# Designing an antibody Fv against a stress responsive barrel protein

The target was a stress responsive alpha-beta barrel domain-containing protein from Flavobacteriaceae, possibly a single domain of it.

Target sequence: MMLHTVVFKLKYEKESPKESQFFNEVSKLSLIPGVLNFKIFRQTSNKNDFDYCLSMKFETIKEYENYNNNPIHVHFVETYWVNYVEKFLELDYESY

The site ran from the target helix bearing Ser27 and Leu31, through the Pro33 loop, to the strand bearing Lys39 and Ile40, with Asn66 and Pro71 alongside. In the starting Fv, heavy-chain CDR-H2 lay against the helix and strand, CDR-H3 met the loop, and the light chain covered Pro33 and Pro71.

Starting design: VH: DVQLQESGPSLVKPSQTLSLTCSVTGDSIDNDGWSWIRKFPGNRLEYMGYVFMGRLTYYNPSLKSRISITRDTSKNQYYLDLNSVTTEDTATYYCANVHLVYWGQGTLVTVSA VL: DIVLTQSPATLSVTPGNSVSLSCRASQSINEYLHWYQQKSHESPRLLIKAASTRVSGIPSRFSGSGSGTDFTLSINSVETEDFGMYFCQQSYTLPPTFGGGTKLEIK

Computed backbone of the complex, before any changes:
């Protein structure tokens, strides 16, 4: 079981049309086989400058690799992630 | 156990809006994305679209101007509205989670005058 | 959209014999092909995910193989409960699409 997370800040204003477009495209990632418990979170802490978190689980590393290489994910990264995200940090976990 | 159940009218007149409800039990609808699929006479299946996180949606381009998928977290239900139906929309309609693992039993909707 | 072509449309078999069902994609979909069974008046049931991974609780007589454009569902020693419709479904691109189905019936 792998927990894949990314915290990030968008280049665009909160609640803008560009932000709404971005999250509609993010939701398509939830369809990729192997993605479990897909969640989108808003930041509530003032201890860092990231505004959002995407969170998902995979049963195996193979399923994560398939997600990473899936054309839905590749298209999303090339079209939306690269252009809309100002900064991010990927945080991947396994059970303690 | 997650269970899904479709409900709504079995007969709709042409040009009207087809409206269906999916009731979800065994999990909160906030924990997944939720889809509608239909099966036409002759066994052709068509993915219609999904709703995720209340307002994030995807619609099959073949239906884009006619389809709306919404949800109500307080009732643990999500909904299909298909506008301006014709007899070609006669099908069995299924609700399912976004990965198409949990399916409802399906409901036949006939569009006829 | 990616077209999935299933063959044969109908497959007649005596229980105890083995069969193979074909699904061909209009372009490479790598391993993003899934198999469903649908019996009369029931909802589809997922059998095989990602071309070859049997879902928990599915009998071992079901197996899947293939990648790219050509995929096969194999049923070893068909049992009477196996008769019904079988569909393939791709998750490589949006919208997800389904094959036209193969009806497995008693000979």
């Amino acid at each position: 079981m792998m927990l894949h997370t990314v915290v990030f800040k968008l280049k665009y204003e909160k609640e803008s049309p560009k932000e709404s477009q971005f999250f509609n495209e993010v939701s398509k990632l939830s369809l990729i086989p192997g993605v479990l418990n897909f969640k989108i979170f808003r930041q509530t802490s003032n201890k860092n400058d990231f505004d959002y978190c995407l969170s998902m689980k995979f049963e195996t590393i193979k399923e994560y690799e398939n997600y990473n290489n899936n054309p839905i994910h590749v298209h999303f990264v090339e079209t939306y992630w690269v252009n809309y995200v100002e900064k991010f940090l990927e945080l991947d976990y396994e059970s303690y | 156990d997650v269970q899904l159940q479709e409900s709504g009218p079995s007969l709709v007149k042409p040009s009207q809006t087809l409206s269906l409800t999916c009731s979800v039990t065994g999990d909160s609808i906030d924990n997944d994305g939720w889809s509608w699929i239909r099966k036409f006479p002759g066994n052709r299946l068509e993915y219609m679209g999904y709703v995720f996180m209340g307002r994030l949606t995807y619609y099959n381009p073949s239906l884009k101007s006619r389809i709306s998928i919404t949800r109500d977290t307080s009732k643990n239900q999500y909904y299909l509205d298909l506008n301006s139906v014709t007899t070609e929309d006669t099908a069995t309609y299924y609700c399912a989670n976004v990965h198409l693992v949990y399916w409802g039993q399906g409901t036949l909707v006939t569009v006829s005058a | 959209d990616i077209v999935l072509t299933q063959s044969p449309a109908t497959l007649s078999v005596t229980p105890g014999n083995s069969v193979s069902l074909s699904c061909r994609a209009s372009q490479s979909i790598n391993e993003y092909l899934h198999w469903y069974q649908q019996k009369s008046h029931e909802s589809p049931r997922l059998l095989i995910k990602a071309a070859s991974t049997r879902v928990s609780g599915i009998p071992s007589r079901f197996s899947g193989s293939g990648s790219g454009t050509d995929f096969t569902l194999s049923i070893n020693s068909v049992e009477t409960e196996d008769f019904g419709m079988y569909f393939c479904q791709q998750s490589y691109t949006l919208p997800p699409t389904f094959g036209g189905g193969t009806k497995l019936e008693i000979k």

All structures and outcomes here came from computation rather than measurement. Each variant was built on and compared with the best design so far, called the template. Residues are numbered sequentially along each chain.

## 1. Light-chain Y32F/S91G

In the light-chain Y32F/S91G variant, the interaction with the target was predicted to be greatly weakened. No reliable binding arrangement emerged. Both original residues had rested against target Pro33, and Tyr32 had also hydrogen-bonded to the target Asn66 backbone. Losing either the tyrosine hydroxyl or the serine side chain could have mattered.

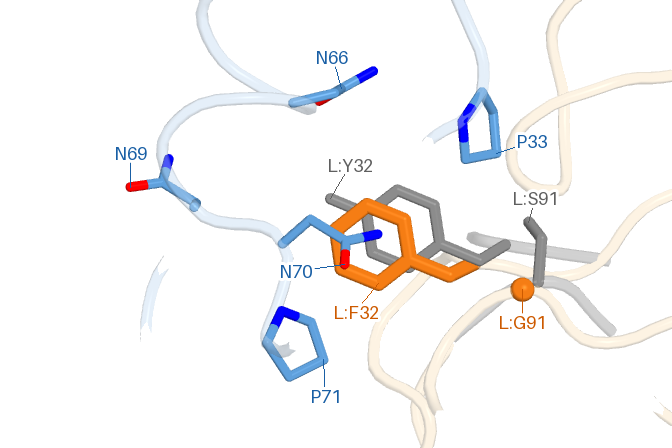
Light-chain Y32F/S91G near target Pro33 and Asn66, with old side chains gray, new ones orange and target residues blue. Here and below, any dashes link polar atoms that lie close in one sampled model; some don't hold up in repeat predictions, and the text doesn't count them.

## 2. Heavy-chain T57Q/V98L, light-chain Y92L

For heavy-chain T57Q/V98L with light-chain Y92L, predicted affinity went sharply down. Heavy-chain Thr57 had made a backbone hydrogen bond to target Asn24, Val98 had touched target Leu31, and light-chain Tyr92 had covered target Pro71. Aromatic rings often stack well on proline, but without a dependable model of the complex, no single change could be blamed.

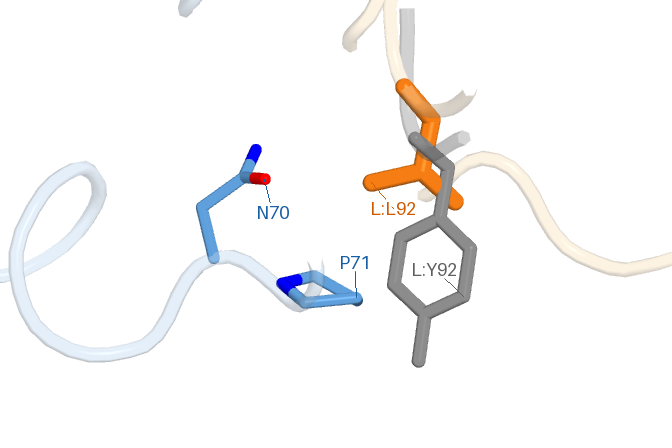
Light-chain Y92L beside target Asn70 and Pro71.

## 3. Heavy-chain F52L/V98T

Carrying heavy-chain F52L/V98T, the binder was predicted to bind about as well as the template, which was retained. Phe52 had spanned target Ser27, Ser30, Phe38 and Ile40, whereas leucine reached only Phe38. Thr98, shaped much like valine, kept the contact with target Leu31. Heavy-chain Met53 and His99 also lost contacts, so the thinner interface did not explain the level outcome.

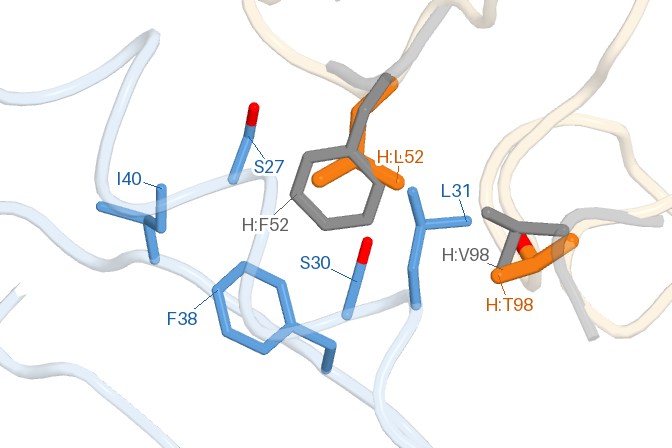
Heavy-chain F52L/V98T with target Ser27, Leu31, Phe38 and Ile40.

## 4. Heavy-chain Y50P, light-chain T93L/L94F

In the variant combining heavy-chain Y50P with light-chain T93L/L94F, the predicted interaction was much weaker, and its geometry was uncertain. Heavy-chain Tyr50 had hydrogen-bonded to target Ser27 and the Lys28 backbone while leaning on Leu31. Proline lacks both the reach and the hydroxyl for this. Light-chain Leu94 had met target Lys28 and Leu31, so added bulk there might also have hurt, while Thr93 had only grazed target Pro71.

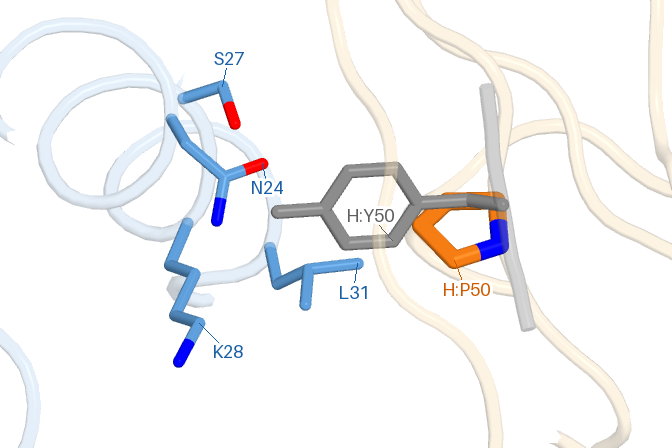
Heavy-chain Y50P facing target Ser27, Lys28 and Leu31.

## 5. Heavy-chain L56F, light-chain E31G/S91Q

For heavy-chain L56F with light-chain E31G/S91Q, predicted affinity went up, and this variant became the template. Heavy-chain Phe56 kept leucine's contacts with target Phe23, Asn24 and Ser27 and extended to Ile40. Light-chain Gln91 traded serine's contact with target Pro33 for a hydrogen bond to the Leu31 backbone, while light-chain position 31 made no lasting contact in either form. Nearby hydrogen bonds also rearranged. Broader hydrophobic cover and the longer amide were both plausible contributors.

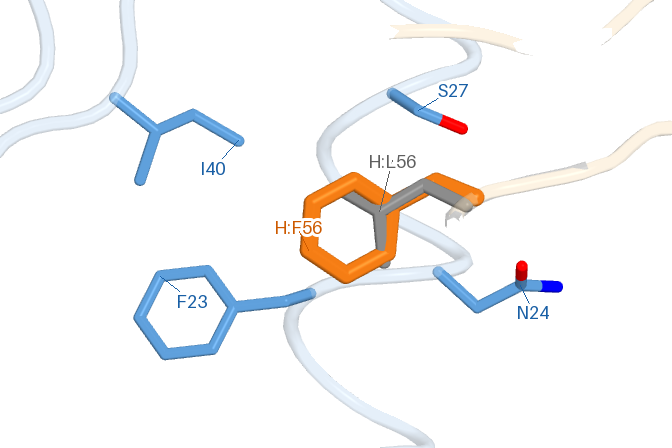
Heavy-chain L56F among target Phe23, Asn24, Ser27 and Ile40.

## 6. Heavy-chain N31L/Y50W, light-chain N30R

Carrying heavy-chain N31L/Y50W and light-chain N30R, the binder was predicted to bind far worse than the template. It could not be placed reliably on the target. Tryptophan is bulkier than heavy-chain Tyr50 and lacks its hydroxyl, so it may have fitted poorly at target Ser27. However, heavy-chain Asn31, whose backbone had bonded to target Lys39, changed too, as did light-chain Asn30 at the edge of target Asn66.

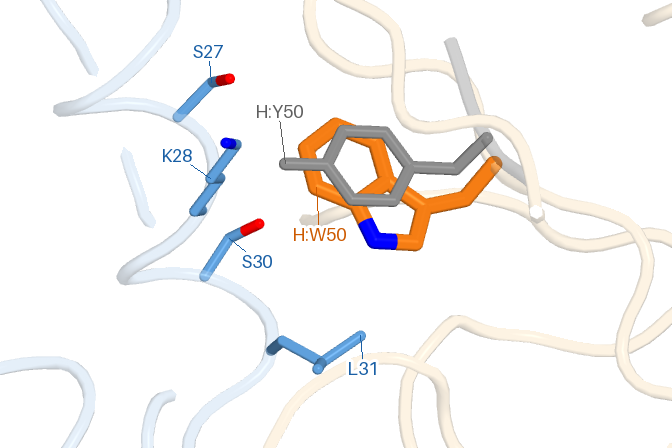
Heavy-chain Y50W against target Ser27, Lys28 and Leu31.

## 7. Heavy-chain F52L/R55H, light-chain Q91E

In the heavy-chain F52L/R55H and light-chain Q91E variant, the modelled interaction was greatly weakened. The binder shifted: heavy-chain Leu52 met target Leu31 instead of Phe38 and its neighbours, and Tyr50 lost its bonds to target Ser27. Heavy-chain His55 removed a like-charge pairing with target Arg42, but any benefit was outweighed.

Light-chain Glu91 touched target Pro33 but lost the Leu31 backbone bond, probably because a carboxylate cannot donate to a carbonyl. Since F52L had been tolerated in variant 3, Q91E was a reasonable suspect, though unproven.

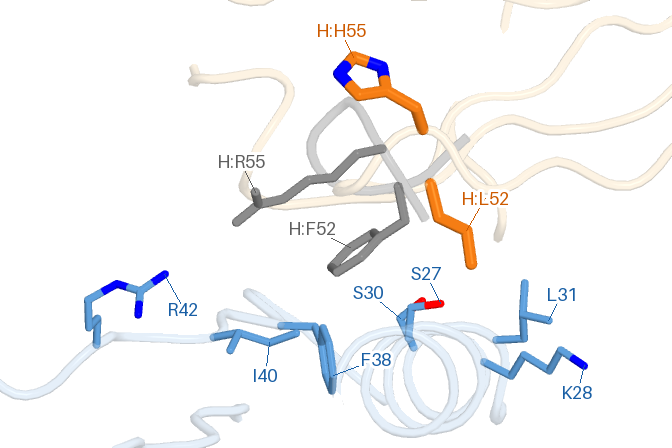
Heavy-chain F52L/R55H with target Leu31, Phe38 and Arg42.

## 8. Heavy-chain F52W/F56L, light-chain L94A

For heavy-chain F52W/F56L with light-chain L94A, predicted affinity fell steeply. Heavy-chain Trp52 reached further than phenylalanine, adding target Val26 and Ile40, but Leu56 gave up Ile40. Light-chain Ala94 only brushed the target where leucine had nestled against Lys28 and Ile72. Extra contact at one position apparently did not compensate for smaller side chains at the others.

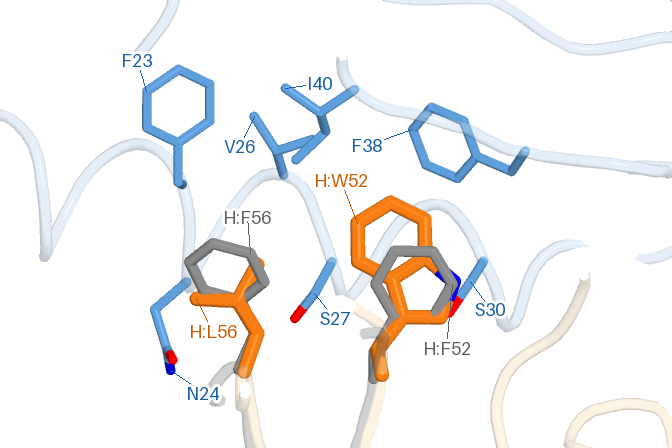
Heavy-chain F52W/F56L near target Phe23, Val26, Phe38 and Ile40.

## 9. Heavy-chain R55G/F56V/T57L

Carrying heavy-chain R55G/F56V/T57L, the binder was expected to bind much worse than the template, and no trustworthy complex was obtained. Valine was probably too short to replace Phe56 across target Phe23 and Ile40. Glycine removed the charge near target Arg42 but may have loosened CDR-H2, which had held target Asn24 through the Thr57 backbone.

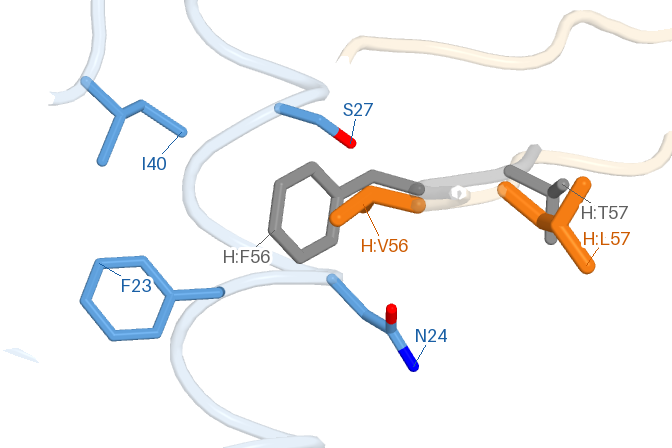
Heavy-chain F56V/T57L beside target Phe23, Asn24 and Ile40.

## 10. Heavy-chain V98N/L100F

In the heavy-chain V98N/L100F variant, the predicted interaction was strengthened, and both changes entered the template. Asn98 kept valine's contact with target Leu31 and added hydrogen bonds to the Ser30 side chain and backbone. An amide thus seemed well suited to this polar spot. Position 100 had no stable target contact before or after, although an indirect effect on CDR-H3 remained possible.

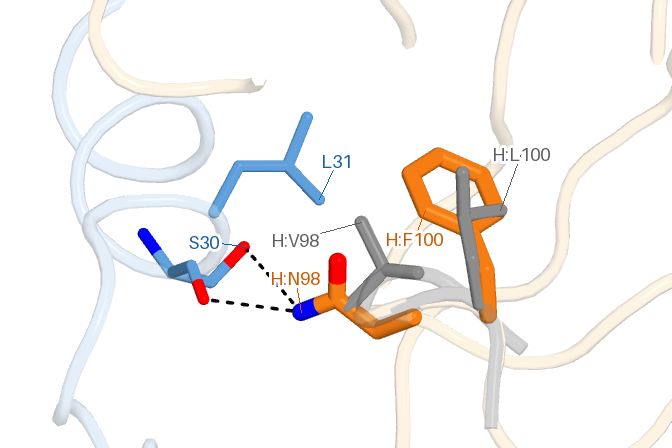
Heavy-chain V98N/L100F with target Ser30 and Leu31.

## 11. Heavy-chain D30L/F56W

For heavy-chain D30L/F56W, predicted affinity rose, making this the new template. Trp56 kept target Phe23 and Asn24 and reached Ser20, giving up phenylalanine's contacts with Ser27 and Ile40. Asp30 had by then only skimmed target Lys39, and Leu30 made no persistent contact. The larger ring may have fitted the helix better, but its effect was not isolated.

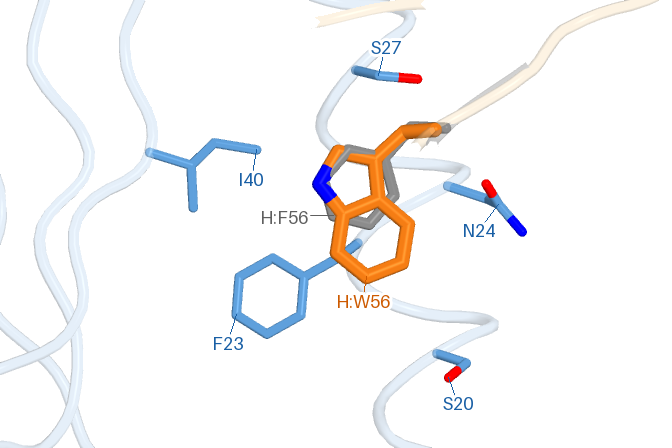
Heavy-chain F56W along target Ser20, Phe23 and Asn24.

## 12. Heavy-chain D32E/T57L, light-chain Y32T

Carrying heavy-chain D32E/T57L and light-chain Y32T, the binder was predicted to bind much like the template, so the changes were not adopted. Heavy-chain Leu57 preserved the bond to target Asn24, as a backbone interaction allows, while Glu32 lost a marginal contact with target Lys39. Light-chain Thr32 still touched target Pro33 but no longer reached Asn66, and heavy-chain Asn98 lost its bond to target Ser30. These contacts appeared dispensable here, or their loss was offset.

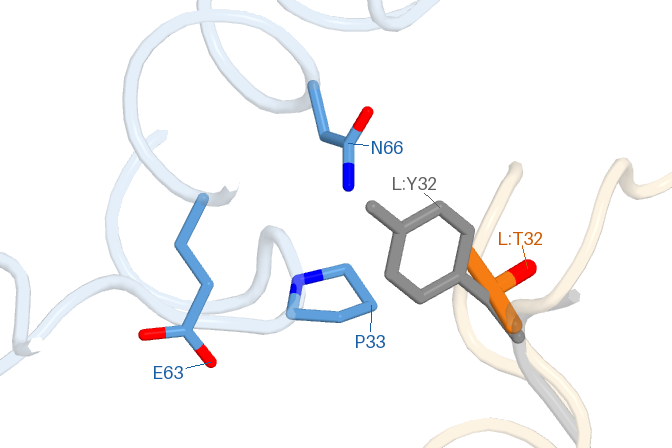
Light-chain Y32T near target Pro33 and Asn66.

## 13. Heavy-chain F52Y/T57S

In the heavy-chain F52Y/T57S variant, the interaction was predicted to weaken. Tyr52 gained a hydrogen bond to the target Phe38 backbone but lost contact with Ile40, while Ser57 kept the backbone bond to target Asn24. The new bond may not have repaid the cost of burying a hydroxyl, though the serine could also have contributed.

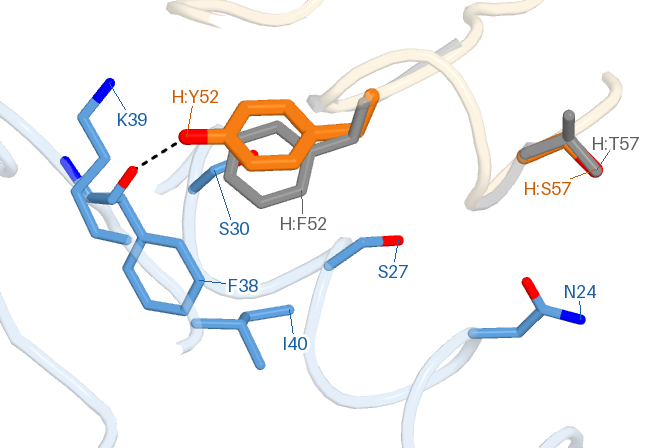
Heavy-chain F52Y/T57S with target Asn24, Phe38 and Ile40.

## 14. Heavy-chain Y50R/N98S

For heavy-chain Y50R/N98S, predicted affinity dropped sharply. Arg50 still bonded to target Ser27 and touched Leu31, but lost tyrosine's packing against Ser27 and its bond to the Lys28 backbone. The shorter Ser98 lost the bond to target Ser30 and scarcely reached Leu31. Polar groups alone seemed insufficient without the matching shape.

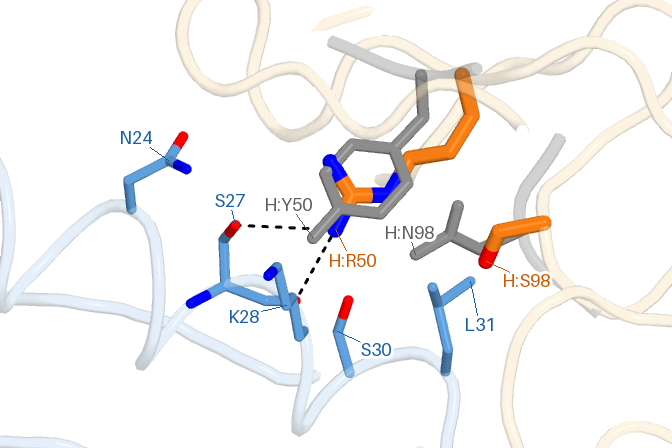
Heavy-chain Y50R/N98S facing target Ser27, Lys28, Ser30 and Leu31.

## 15. Heavy-chain D32Y/Y58V, light-chain L94S

Carrying heavy-chain D32Y/Y58V and light-chain L94S, the binder was predicted to bind far worse than the template, with no credible placement on the target. Heavy-chain Tyr58 and light-chain Leu94 had both lain against target Lys28, and Leu94 had also covered Leu31 and Ile72. Shrinking both probably removed useful nonpolar packing. Heavy-chain Tyr32 meanwhile added bulk where aspartate had only just reached target Lys39.

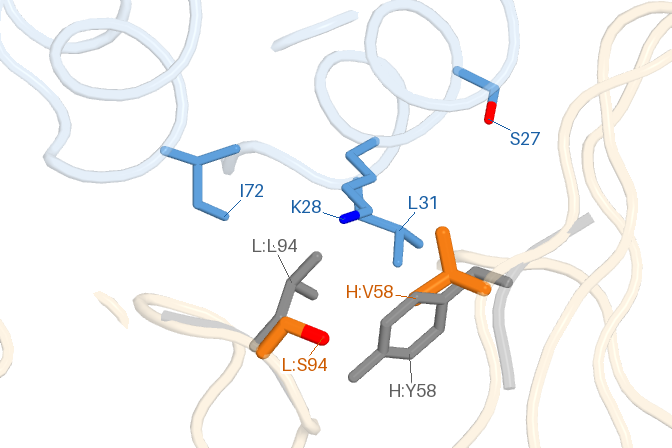
Light-chain L94S and heavy-chain Y58V, laid onto the template's pose, near target Lys28, Leu31 and Ile72.

## The resulting design

Variant 11 was the best overall, with a confidently modelled interface and far better predicted binding than the start. It carried heavy-chain D30L/L56W/V98N/L100F and light-chain E31G/S91Q.

Final design: VH: DVQLQESGPSLVKPSQTLSLTCSVTGDSILNDGWSWIRKFPGNRLEYMGYVFMGRWTYYNPSLKSRISITRDTSKNQYYLDLNSVTTEDTATYYCANNHFVYWGQGTLVTVSA VL: DIVLTQSPATLSVTPGNSVSLSCRASQSINGYLHWYQQKSHESPRLLIKAASTRVSGIPSRFSGSGSGTDFTLSINSVETEDFGMYFCQQQYTLPPTFGGGTKLEIK

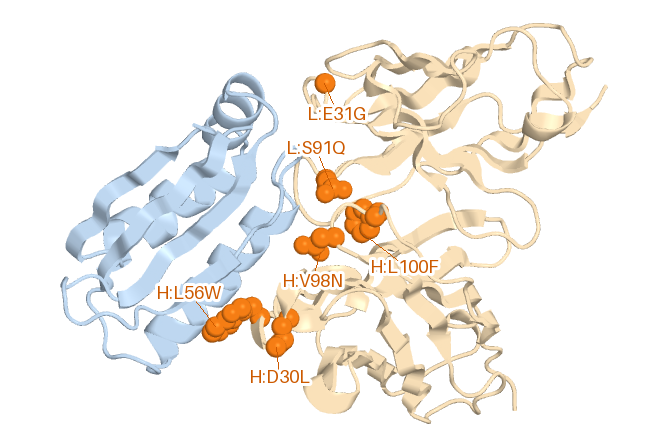
The final complex, with the target pale blue, the binder pale orange and side chains differing from the start as orange spheres.

## What the target wanted

Because changes always came in groups, these preferences remained inferences. Along the target helix, the predictions favored aromatic heavy-chain residues: Tyr50 bonding to Ser27 and Lys28, a large ring at 56 over Phe23 and Asn24, and Phe52 against Phe38 and Ile40, although leucine at 52 was tolerated once.

Around target Ser30 and Leu31, they favored neutral amides at heavy-chain 98 and light-chain 91, alongside the untested heavy-chain His99. Light-chain Leu94 supplied hydrophobic cover for target Lys28, Leu31 and Ile72. Heavy-chain 57, acting through its backbone, and light-chain 32 allowed some latitude.

The predictions argued against replacing heavy-chain Tyr50, shrinking heavy-chain 56 or light-chain 94, placing an acid at light-chain 91, and trading hydrophobic packing for a hydroxyl at heavy-chain 52.